Lecture notes: mutations in an antibody Fv against the thioesterase FadM

The target is FadM, a long-chain acyl-CoA thioesterase from a Bacteroidales bacterium; the chain used here may be a single domain of it. Enzymes of this kind cut the thioester bond of acyl-CoAs, releasing a fatty acid and coenzyme A.

Target sequence: MPIQIRFSDLDALNHVNNSYHSQYFDVGRINYFEAVMGSKVDWSKIMVVIVHIEIDFLEPIIQGDKINVETKIISFGNKSMKMLQRLVDSQTGNIKSICQTVLSGYNHSNNSSMVIPEEFKSIFLEFEKD

The binder is an antibody Fv, a VH and a VL domain, with each chain numbered sequentially from its first residue.

Starting design: VH: QVQLQQSDAELVKPGASVKISCKASGYDFSKSEMHWAKQKPEQGLEWIGYIDASNGNTKYNEKFKGKATLTADKSSSTAYMQLNSLTSEDSAVYFCKRYQFEHWGQGTTLTVSS VL: DIQMTQSPASLSVSVGETVTITCRASENIDNKLAWYQQKQGKSPQLLVYARNVLEDGVPSRFSGSGSGTQYSLKINSLQSEDFGSYYCQHFRNYPWTFGGGTRLEIK

A model of the two together, with the target as the first chain:
């Protein structure tokens, strides 16, 4: 998914501020869920919630870079899913930053963790076959 | 899709020079760094240096300053490493690699016969 | 210069065993570490980057961990194709340096 870098995203050194890397990952995550589910996602009702995010900054994004966000689910636990995202320069293939996210099964009715249903996991597994 | 194709093995005499090539494809070479490494069987891997194809700037490991000279030709997407004043200690396999981690050339074996 | 101390230098193990290889950096490398596998006569192949991210196509029996100066590569339930040499490399600053390598041999 291409990211639009705006002039306001740049700092005085013409680098994208690190805080915008997180926003680019957020956009990528929303897009990924919508692609997997085949429709808009109601985030107030979805059965997963983010419980952990790690971001590693490998190189700055500078003015003129053409950046794609890449998103995939890399593993499942009983109550969890692990997501890998990368901001990648589409011209050089260089990885600018990496985001690793843990999502936990969440029951909105009682505000507690829950086992992620196998039916839900299978949607992601089927999507990732290609 | 990314490929780094290195020149063939070389057998040379002590005191000679050799120039190893690394032709890149599948990415924008002209905006990228090309790195080089040396491997001897019992001494492991050593980083030699890089050339930034965008501006011609180089950086060398101090151990290889004066031994290696790195150049790049944007028009052919080819990086070069010249090794001078060869001795038996220069006998090794030499790799080019992209700045990032995943793409290495196939290696060029240099044998300096004494 | 940052020095990478890799251990063990060699292992002789059987298929199905679990193996751990370690690298110690002489100073903090901020998770900027890669692991490579090298088959005899071949170039190094990336397994893990940024200390714990598996390269695409690498089996999940491989995992990386660590932080600061201490890093590990673990191979669970070792397979016959896993025999070969393994190297760590830091990319924190220049010069880049490699661990001395670990040769993994079938018992």
């Amino acid at each position: 998914m291409p990211i639009q870098i705006r002039f306001s995203d740049l700092d005085a050194l013409n680098h994208v501020n690190n805080s915008y890397h997180s926003q680019y990952f957020d956009v990528g995550r929303i897009n990924y869920f919508e692609a997997v589910m085949g429709s808009k996602v109601d985030w107030s009702k979805i059965m997963v919630v983010i419980v952990h995010i790690e971001i590693d900054f490998l190189e700055p994004i500078i003015q003129g870079d053409k950046i794609n966000v890449e998103t995939k689910i890399i593993s499942f636990g009983n109550k969890s899913m692990k997501m890998l995202q990368r901001l990648v320069d589409s011209q050089t293939g260089n990885i600018k930053s990496i985001c690793q996210t843990v999502l936990s099964g969440y029951n909105h009715s009682n505000n507690s963790s829950m086992v992620i249903p196998e039916e839900f996991k299978s949607i992601f597994l089927e999507f990732e076959k290609d | 899709q990314v490929q780094l194709q290195q020149s063939d093995a070389e057998l040379v005499k002590p005191g000679a020079s050799v120039k190893i090539s690394c032709k890149a494809s599948g990415y924008d070479f002209s905006k990228s760094e090309m790195h080089w490494a040396k491997q001897k069987p019992e001494q492991g891997l050593e980083w030699i240096g890089y050339i930034d194809a965008s501006n011609g700037n180089t950086k060398y490991n101090e151990k290889f300053k004066g031994k290696a000279t790195l150049t790049a030709d944007k028009s052919s997407s080819t990086a070069y490493m010249q090794l001078n004043s060869l001795t038996s200690e220069d006998s090794a396999v030499y790799f080019c690699k992209r700045y990032q981690f995943e793409h290495w050339g196939q290696g060029t074996t240099l044998t300096v016969s004494s | 210069d940052i020095q990478m101390t890799q251990s063990p230098a060699s292992l002789s193990v059987s298929v199905g065993e679990t193996v751990t290889i370690t690298c110690r950096a002489s100073e903090n490398i901020d998770n900027k570490l890669a692991w490579y596998q090298q088959k005899q006569g071949k170039s190094p192949q990336l397994l893990v980057y940024a200390r714990n991210v598996l390269e695409d196509g690498v089996p999940s029996r491989f995992s990386g961990s660590g932080s600061g100066t201490q890093y590990s590569l673990k191979i669970n339930s070792l397979q016959s194709e896993d025999f070969g040499s393994y190297y760590c490399q830091h990319f924190r600053n220049y010069p880049w340096t490699f661990g001395g390598g670990t040769r993994l041999e079938i018992k």

The site on the target combines strand residues (E54, D56, F57, K72, L84, R86, I98, Q100) with loop residues (L58, E59, Q91, T92, G93, N94, I95). It therefore offers acids, bases, polar groups and a greasy patch close together. In the starting design, VH works mainly on the loops: K31 hydrogen-bonds to Q91, R98 to the backbone of T92, and Q100 to E59, while Y99 lies against E59 and N94. VL covers the strands: Y49 hydrogen-bonds to R86 and rests on I95 and I98, R51 forms salt bridges with E54 and D56, N52 hydrogen-bonds to Q100, V53 sits on L84 and I98, and D56 pairs with K72.

Structures and outcomes here are both computed, not measured, so no statement about binding has been tested at the bench. Each trial is compared with the baseline, the best design so far, which at first is the starting design.

Trial 1. The mutation is VH R98→L, in CDR-H3. Computed binding goes down sharply, and the baseline stays as it is. In the baseline, the R98 side chain hydrogen-bonds to the backbone of target T92. The model finds no reliable placement for L98, so its new contacts can't be described. A likely reason for the drop is that leucine, being nonpolar, cannot make that hydrogen bond.

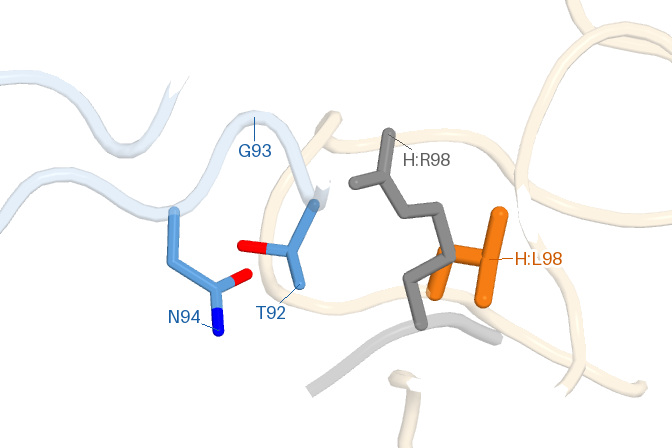
VH R98→L laid onto the earlier design's pose, with the old side chain in gray, the new one in orange and target residues T92, G93 and N94 in blue. Only one of the repeated predictions is pictured each time, with dashes for its possible hydrogen bonds; the description keeps to bonds found in a majority of the models.

Trial 2. VH D52→N, in CDR-H2, trades an acid for its neutral amide. The variant is a better predicted binder and becomes the baseline. Neither D52 nor N52 holds a steady contact with the target. The mutation removes a negative charge at nearly constant size, but the contacts do not explain the gain.

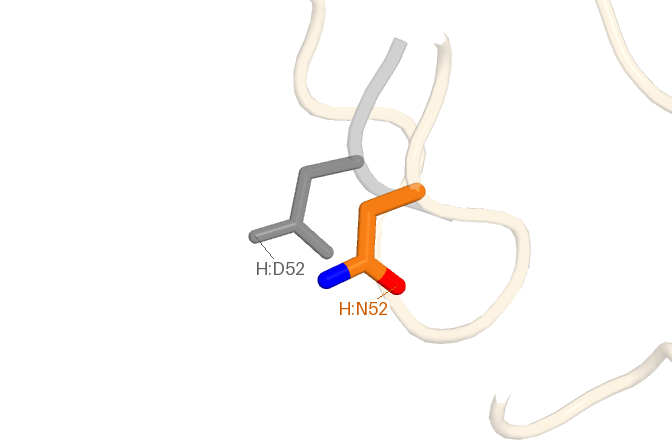
VH D52→N, with no target residue close enough to be drawn.

Trial 3. VH D28→A, in CDR-H1, shortens an acidic side chain to a methyl group. Computed binding hardly moves, and the baseline is kept. D28 only grazes target Q91, whereas A28 lies against Q91 and its backbone hydrogen-bonds to the backbone of Q91. The added contacts bring no clear predicted benefit by themselves.

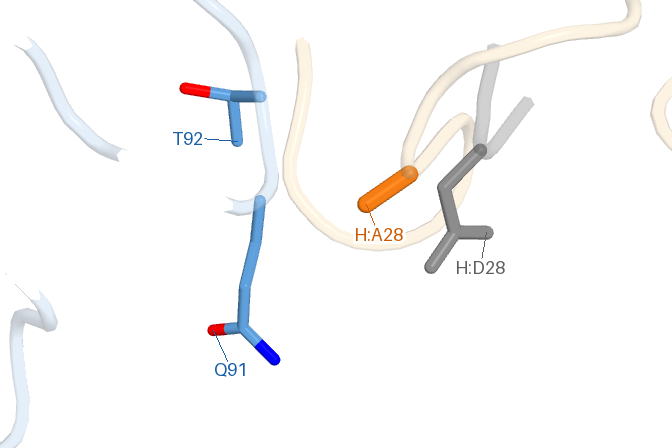
VH D28→A, with target residues Q91 and T92.

Trial 4. Four mutations arrive together: VH D28→K and VL Y49→F/R51→H/V53→T. This is a far poorer predicted binder, so the baseline holds. Three of the replaced residues do substantial work: VL Y49 hydrogen-bonds to R86 and rests on I95 and I98, R51 pairs with E54 and D56, and V53 covers L84 and I98. VH D28 has only a marginal contact with Q91. With no dependable pose for the variant, the damage cannot be assigned to one change, though disturbing three VL contacts at once may well be costly.

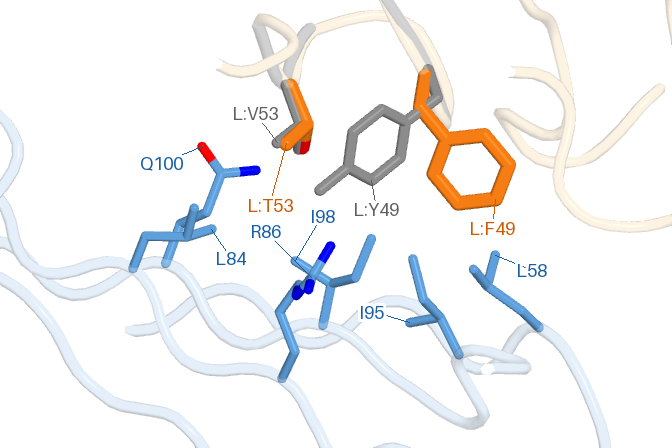
VL Y49→F and V53→T laid onto the earlier design's pose, with target residues L58, L84, R86, I95, I98 and Q100.

Trial 5. The set is VH S32→V/Y99→N with VL D56→S. Computed binding stays about level, and none of the three is carried forward. V32 now rests on T92, which S32 merely brushed. N99 keeps the hydrogen bond to E59 but gives up the tyrosine's packing on E59 and N94. S56 loses the salt bridge to K72, as expected for an uncharged side chain. Gains and losses may offset one another, but the trial cannot separate them.

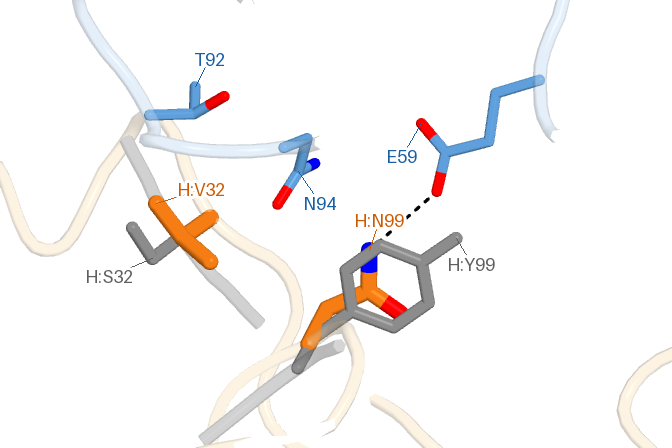
VH Y99→N and S32→V, with target residues E59, T92 and N94.

Trial 6. Here VH D28→A/Y99→N is joined by VL E55→Q. Computed binding goes up, and all three mutations enter the baseline. A28 again gains the backbone hydrogen bond and packing at Q91; N99 again keeps its bond to E59 without the ring's packing. Q55, like E55, has no steady target contact, and the unchanged VH S32 now rests on T92. D28→A alone made little difference in trial 3, so the gain seems to need something more, but neither of its partners has been tested alone.

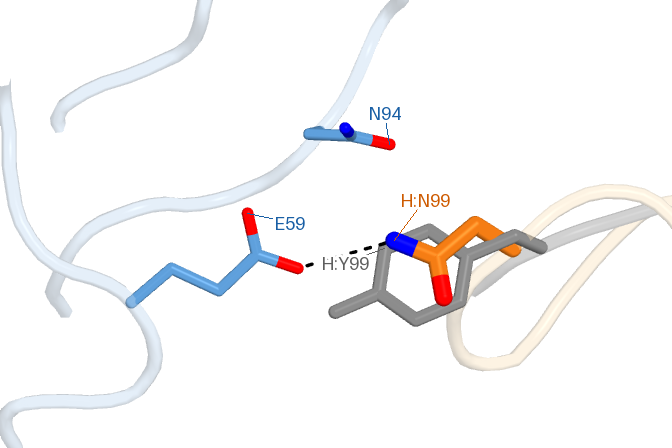
VH Y99→N, with target residues E59 and N94.

Trial 7. VH K31→S is combined with VL Y49→D/R51→K. The result is a far poorer predicted binder, and the baseline is unchanged. The original residues all touch the target: K31 bonds to and packs against Q91, Y49 serves R86, I95 and I98, and R51 pairs with E54 and D56. The variant's pose is too uncertain to read. Placing a charged aspartate where an aromatic ring covers two isoleucines is a plausible part of the problem, but it is not isolated.

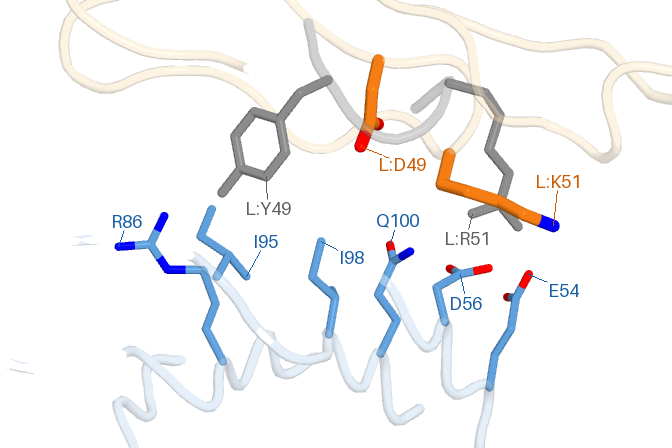
VL Y49→D and R51→K laid onto the earlier design's pose, with target residues E54, D56, R86, I95, I98 and Q100.

Trial 8. VH S32→F puts a large aromatic ring in CDR-H1. Computed binding falls steeply, and S32 remains in the baseline. F32 does reach T92 and G93, and VL F91 picks up a contact with L58. Yet A28 loses both its backbone bond and its packing at Q91, and R98 loses its hydrogen bond to the backbone of T92. The ring's bulk probably displaces these neighbors, so one enlarged contact costs several others.

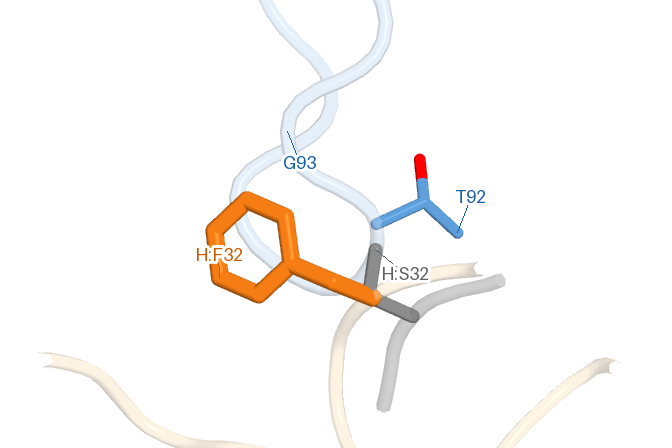
VH S32→F, with the old binder laid onto the new pose and target residues T92 and G93.

Trial 9. Four VH mutations are made together: A28→N/S32→N/R98→L/F101→W. Predicted binding drops a long way, leaving the baseline in place. Before the change, A28 meets Q91, S32 rests on T92, R98 bonds to the T92 backbone, and F101 packs against L58 and I95. No trustworthy pose emerges for the variant. R98→L was already very damaging alone in trial 1, which may account for much of this result; the other three remain unresolved.

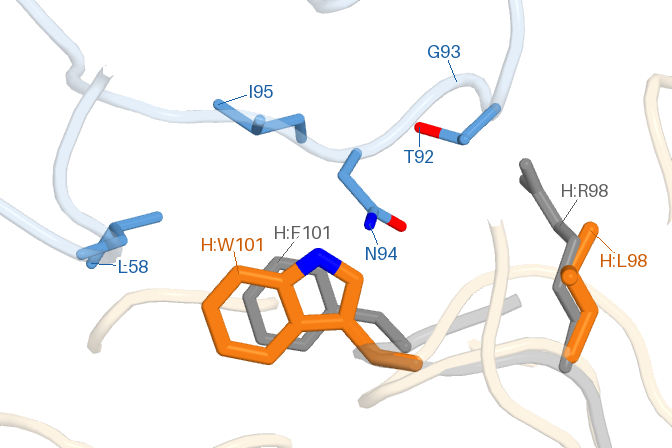
VH F101→W and R98→L laid onto the earlier design's pose, with target residues L58, T92, G93, N94 and I95.

Trial 10. The mutations are VH S32→T/A53→P and VL F91→L/Y94→K. Together they give a better predicted binder, which is the new baseline. T32 keeps the packing on T92 and adds a hydrogen bond to N94. Positions VH 53, VL 91 and VL 94 have no steady target contact before or after. Threonine keeps serine's hydroxyl and adds a methyl group, which may suit this spot, but the group result does not prove that T32 is responsible.

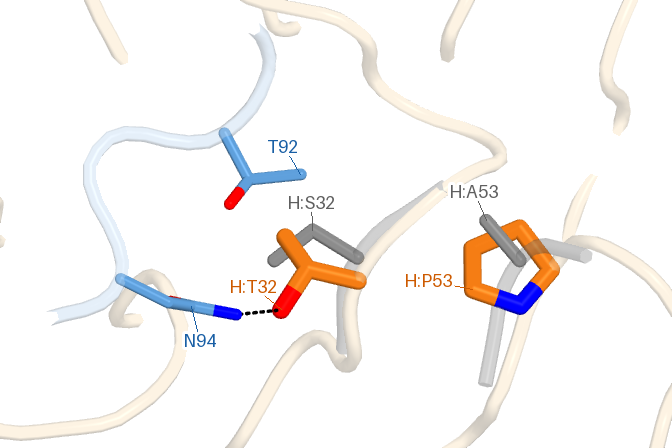
VH S32→T and A53→P, with target residues T92 and N94.

Trial 11. VL A50→V, in CDR-L2, adds a little nonpolar bulk. Computed binding is essentially unchanged, so A50 stays. Alanine only grazes I98, while valine rests on D56, L58 and I98. More contact is not automatically better: the extra packing earns no visible predicted advantage.

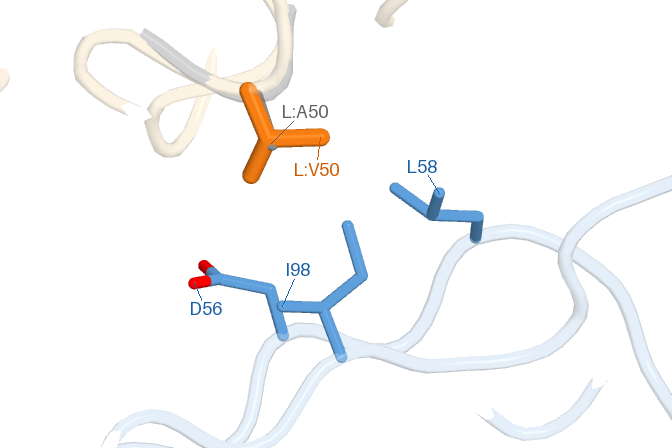
VL A50→V, with target residues D56, L58 and I98.

Trial 12. VL Y49→F removes a single hydroxyl group. The variant is a poorer predicted binder, though not drastically so, and Y49 is retained. F49 still covers I95 and I98 but can no longer hydrogen-bond to R86. VH N99 also loses its hydrogen bond to N94, and VL K32 its packing on L58. The missing hydroxyl is the likely root of the loss, since the aromatic packing survives.

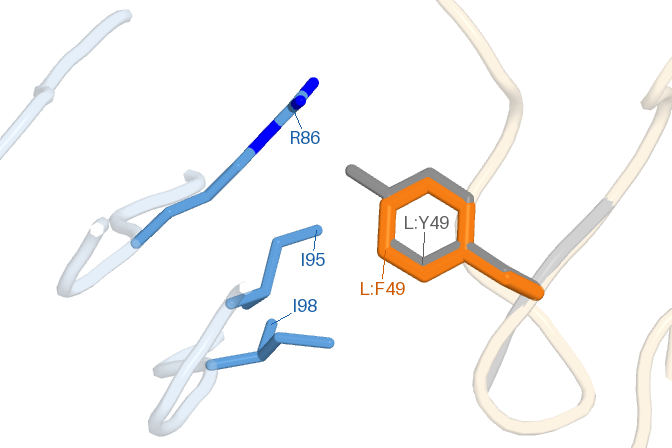
VL Y49→F, with target residues R86, I95 and I98.

Trial 13. VH R98→N/F101→W is paired with VL R51→K. Computed binding goes down heavily, and the baseline stands. N98 makes no steady contact, W101 keeps L58 but loses I95, and K51 keeps its salt bridge to E54 but not the one to D56. Elsewhere, VH N99 loses its bond to N94 and VL V53 its packing on I98. Asparagine is shorter than arginine and uncharged, which may explain the lost reach to T92, but three altered contacts share the blame.

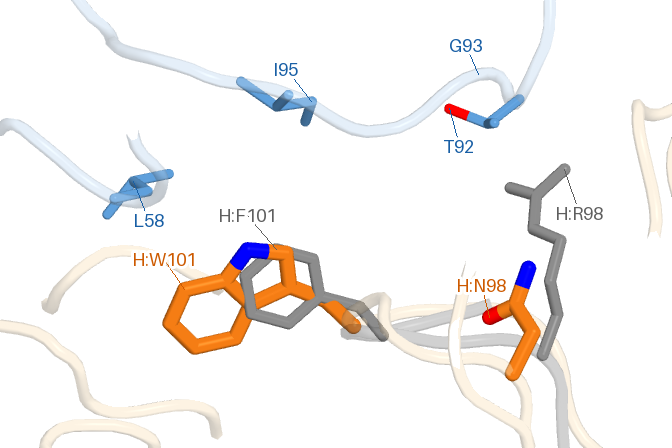
VH F101→W and R98→N, with target residues L58, T92, G93 and I95.

Trial 14. Three VL mutations come together: D30→G/A50→L/V53→H. This too is a far poorer predicted binder, and nothing is carried forward. G30 gives up a marginal contact with D56. L50 gains packing on L58 and I98, but H53 exchanges L84 and I98 for Q100. Hydrogen bonds from VH N99 to N94 and VL N52 to Q100 disappear, as does VL K32's packing on L58. Polar histidine is probably a poor replacement for valine on a greasy patch, though the trial does not isolate it.

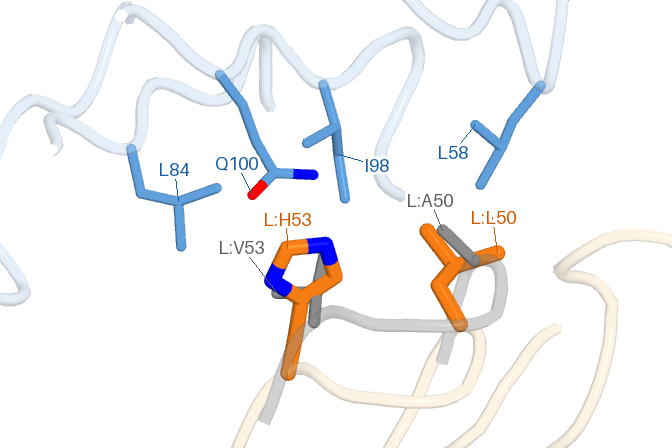
VL V53→H and A50→L, with target residues L58, L84, I98 and Q100.

Trial 15. VH A28→P/F101→L is combined with VL D56→A. Computed binding declines severely, and the baseline persists. P28 still touches Q91 but loses the backbone hydrogen bond; L101 loses both L58 and I95; A56 loses the salt bridge to K72. VH K31 gains T92, while Q100 no longer packs on I95. Replacing the broad aromatic F101 with leucine may matter most, but the mutations are not separated.

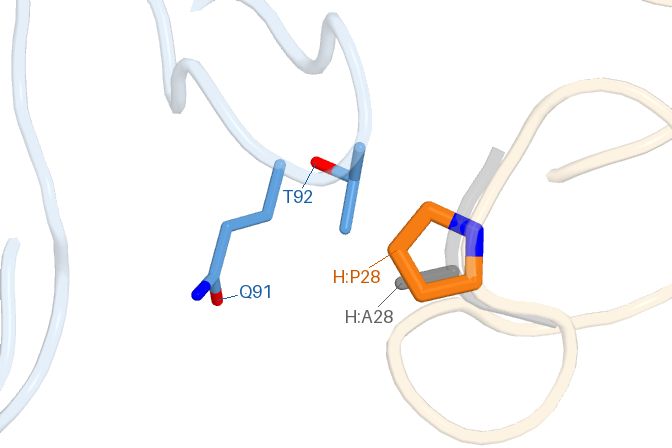
VH A28→P, with target residues Q91 and T92.

Trial 16. The last set is VH Y27→K/N99→S and VL Y49→V/A50→P. Predicted binding is much weaker, and the baseline is not replaced. Y27 and A50 make only slight contacts, but N99 hydrogen-bonds to E59 and N94, and Y49 holds R86, I95 and I98. The variant has no reliable pose. Valine cannot supply tyrosine's hydrogen bond, a likely contributor given trial 12, but the share of each change is unknown.

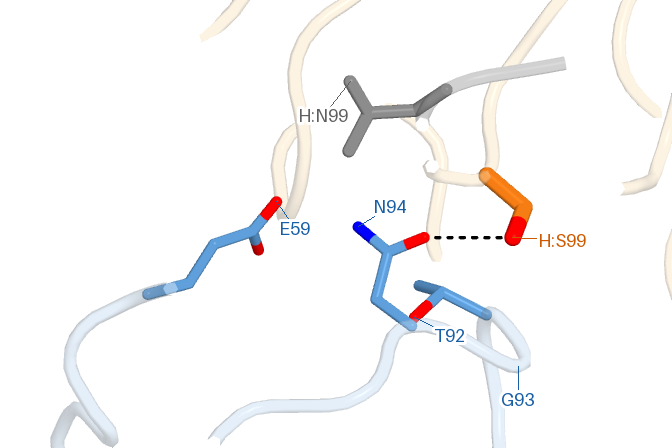
VH N99→S, with target residues E59, T92, G93 and N94.

The overall best is the baseline set in trial 10, a far better predicted binder than the starting design. It carries VH D28→A/S32→T/D52→N/A53→P/Y99→N and VL E55→Q/F91→L/Y94→K.

Final design: VH: QVQLQQSDAELVKPGASVKISCKASGYAFSKTEMHWAKQKPEQGLEWIGYINPSNGNTKYNEKFKGKATLTADKSSSTAYMQLNSLTSEDSAVYFCKRNQFEHWGQGTTLTVSS VL: DIQMTQSPASLSVSVGETVTITCRASENIDNKLAWYQQKQGKSPQLLVYARNVLQDGVPSRFSGSGSGTQYSLKINSLQSEDFGSYYCQHLRNKPWTFGGGTRLEIK

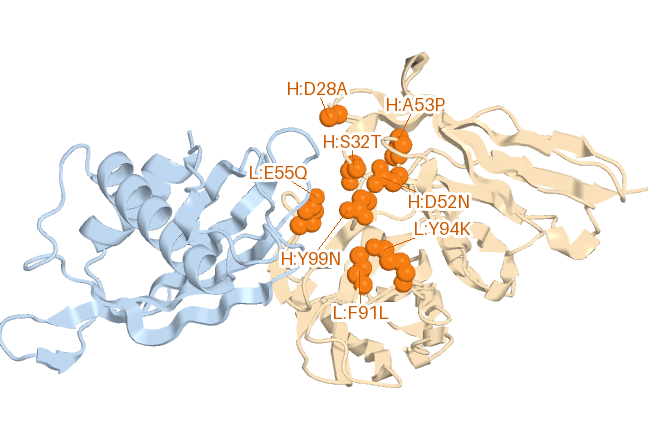
The whole final complex, with the target in pale blue, the binder in pale orange, and the side chains that differ from the start as orange spheres.

What does this target want from a binder? On the loops, the predictions favor arginine at VH 98, where leucine alone is very damaging, to reach the T92 backbone. They favor a small side chain at VH 32: threonine belongs to the best design, while phenylalanine alone is far worse. Alanine is well tolerated at VH 28, and asparagine at VH 99 can serve E59 and N94. F101 covers L58 and I95, and every set that replaces it does badly, though never in isolation.

On the strands, the clearest need is tyrosine at VL 49, with its ring on I95 and I98 and its hydroxyl for R86. Arginine at VL 51, facing E54 and D56, and a nonpolar valine at VL 53, over L84 and I98, look worth keeping, but the evidence comes only from grouped mutations. The salt bridge from VL D56 to K72 seems less critical, since one set without it holds level. Avoid bulk at VH 32 and the loss of polar groups at VH 98 and VL 49, and do not count on added packing at VL 50. Finally, D52→N improves the prediction without touching the target, a reminder that contacts do not explain everything.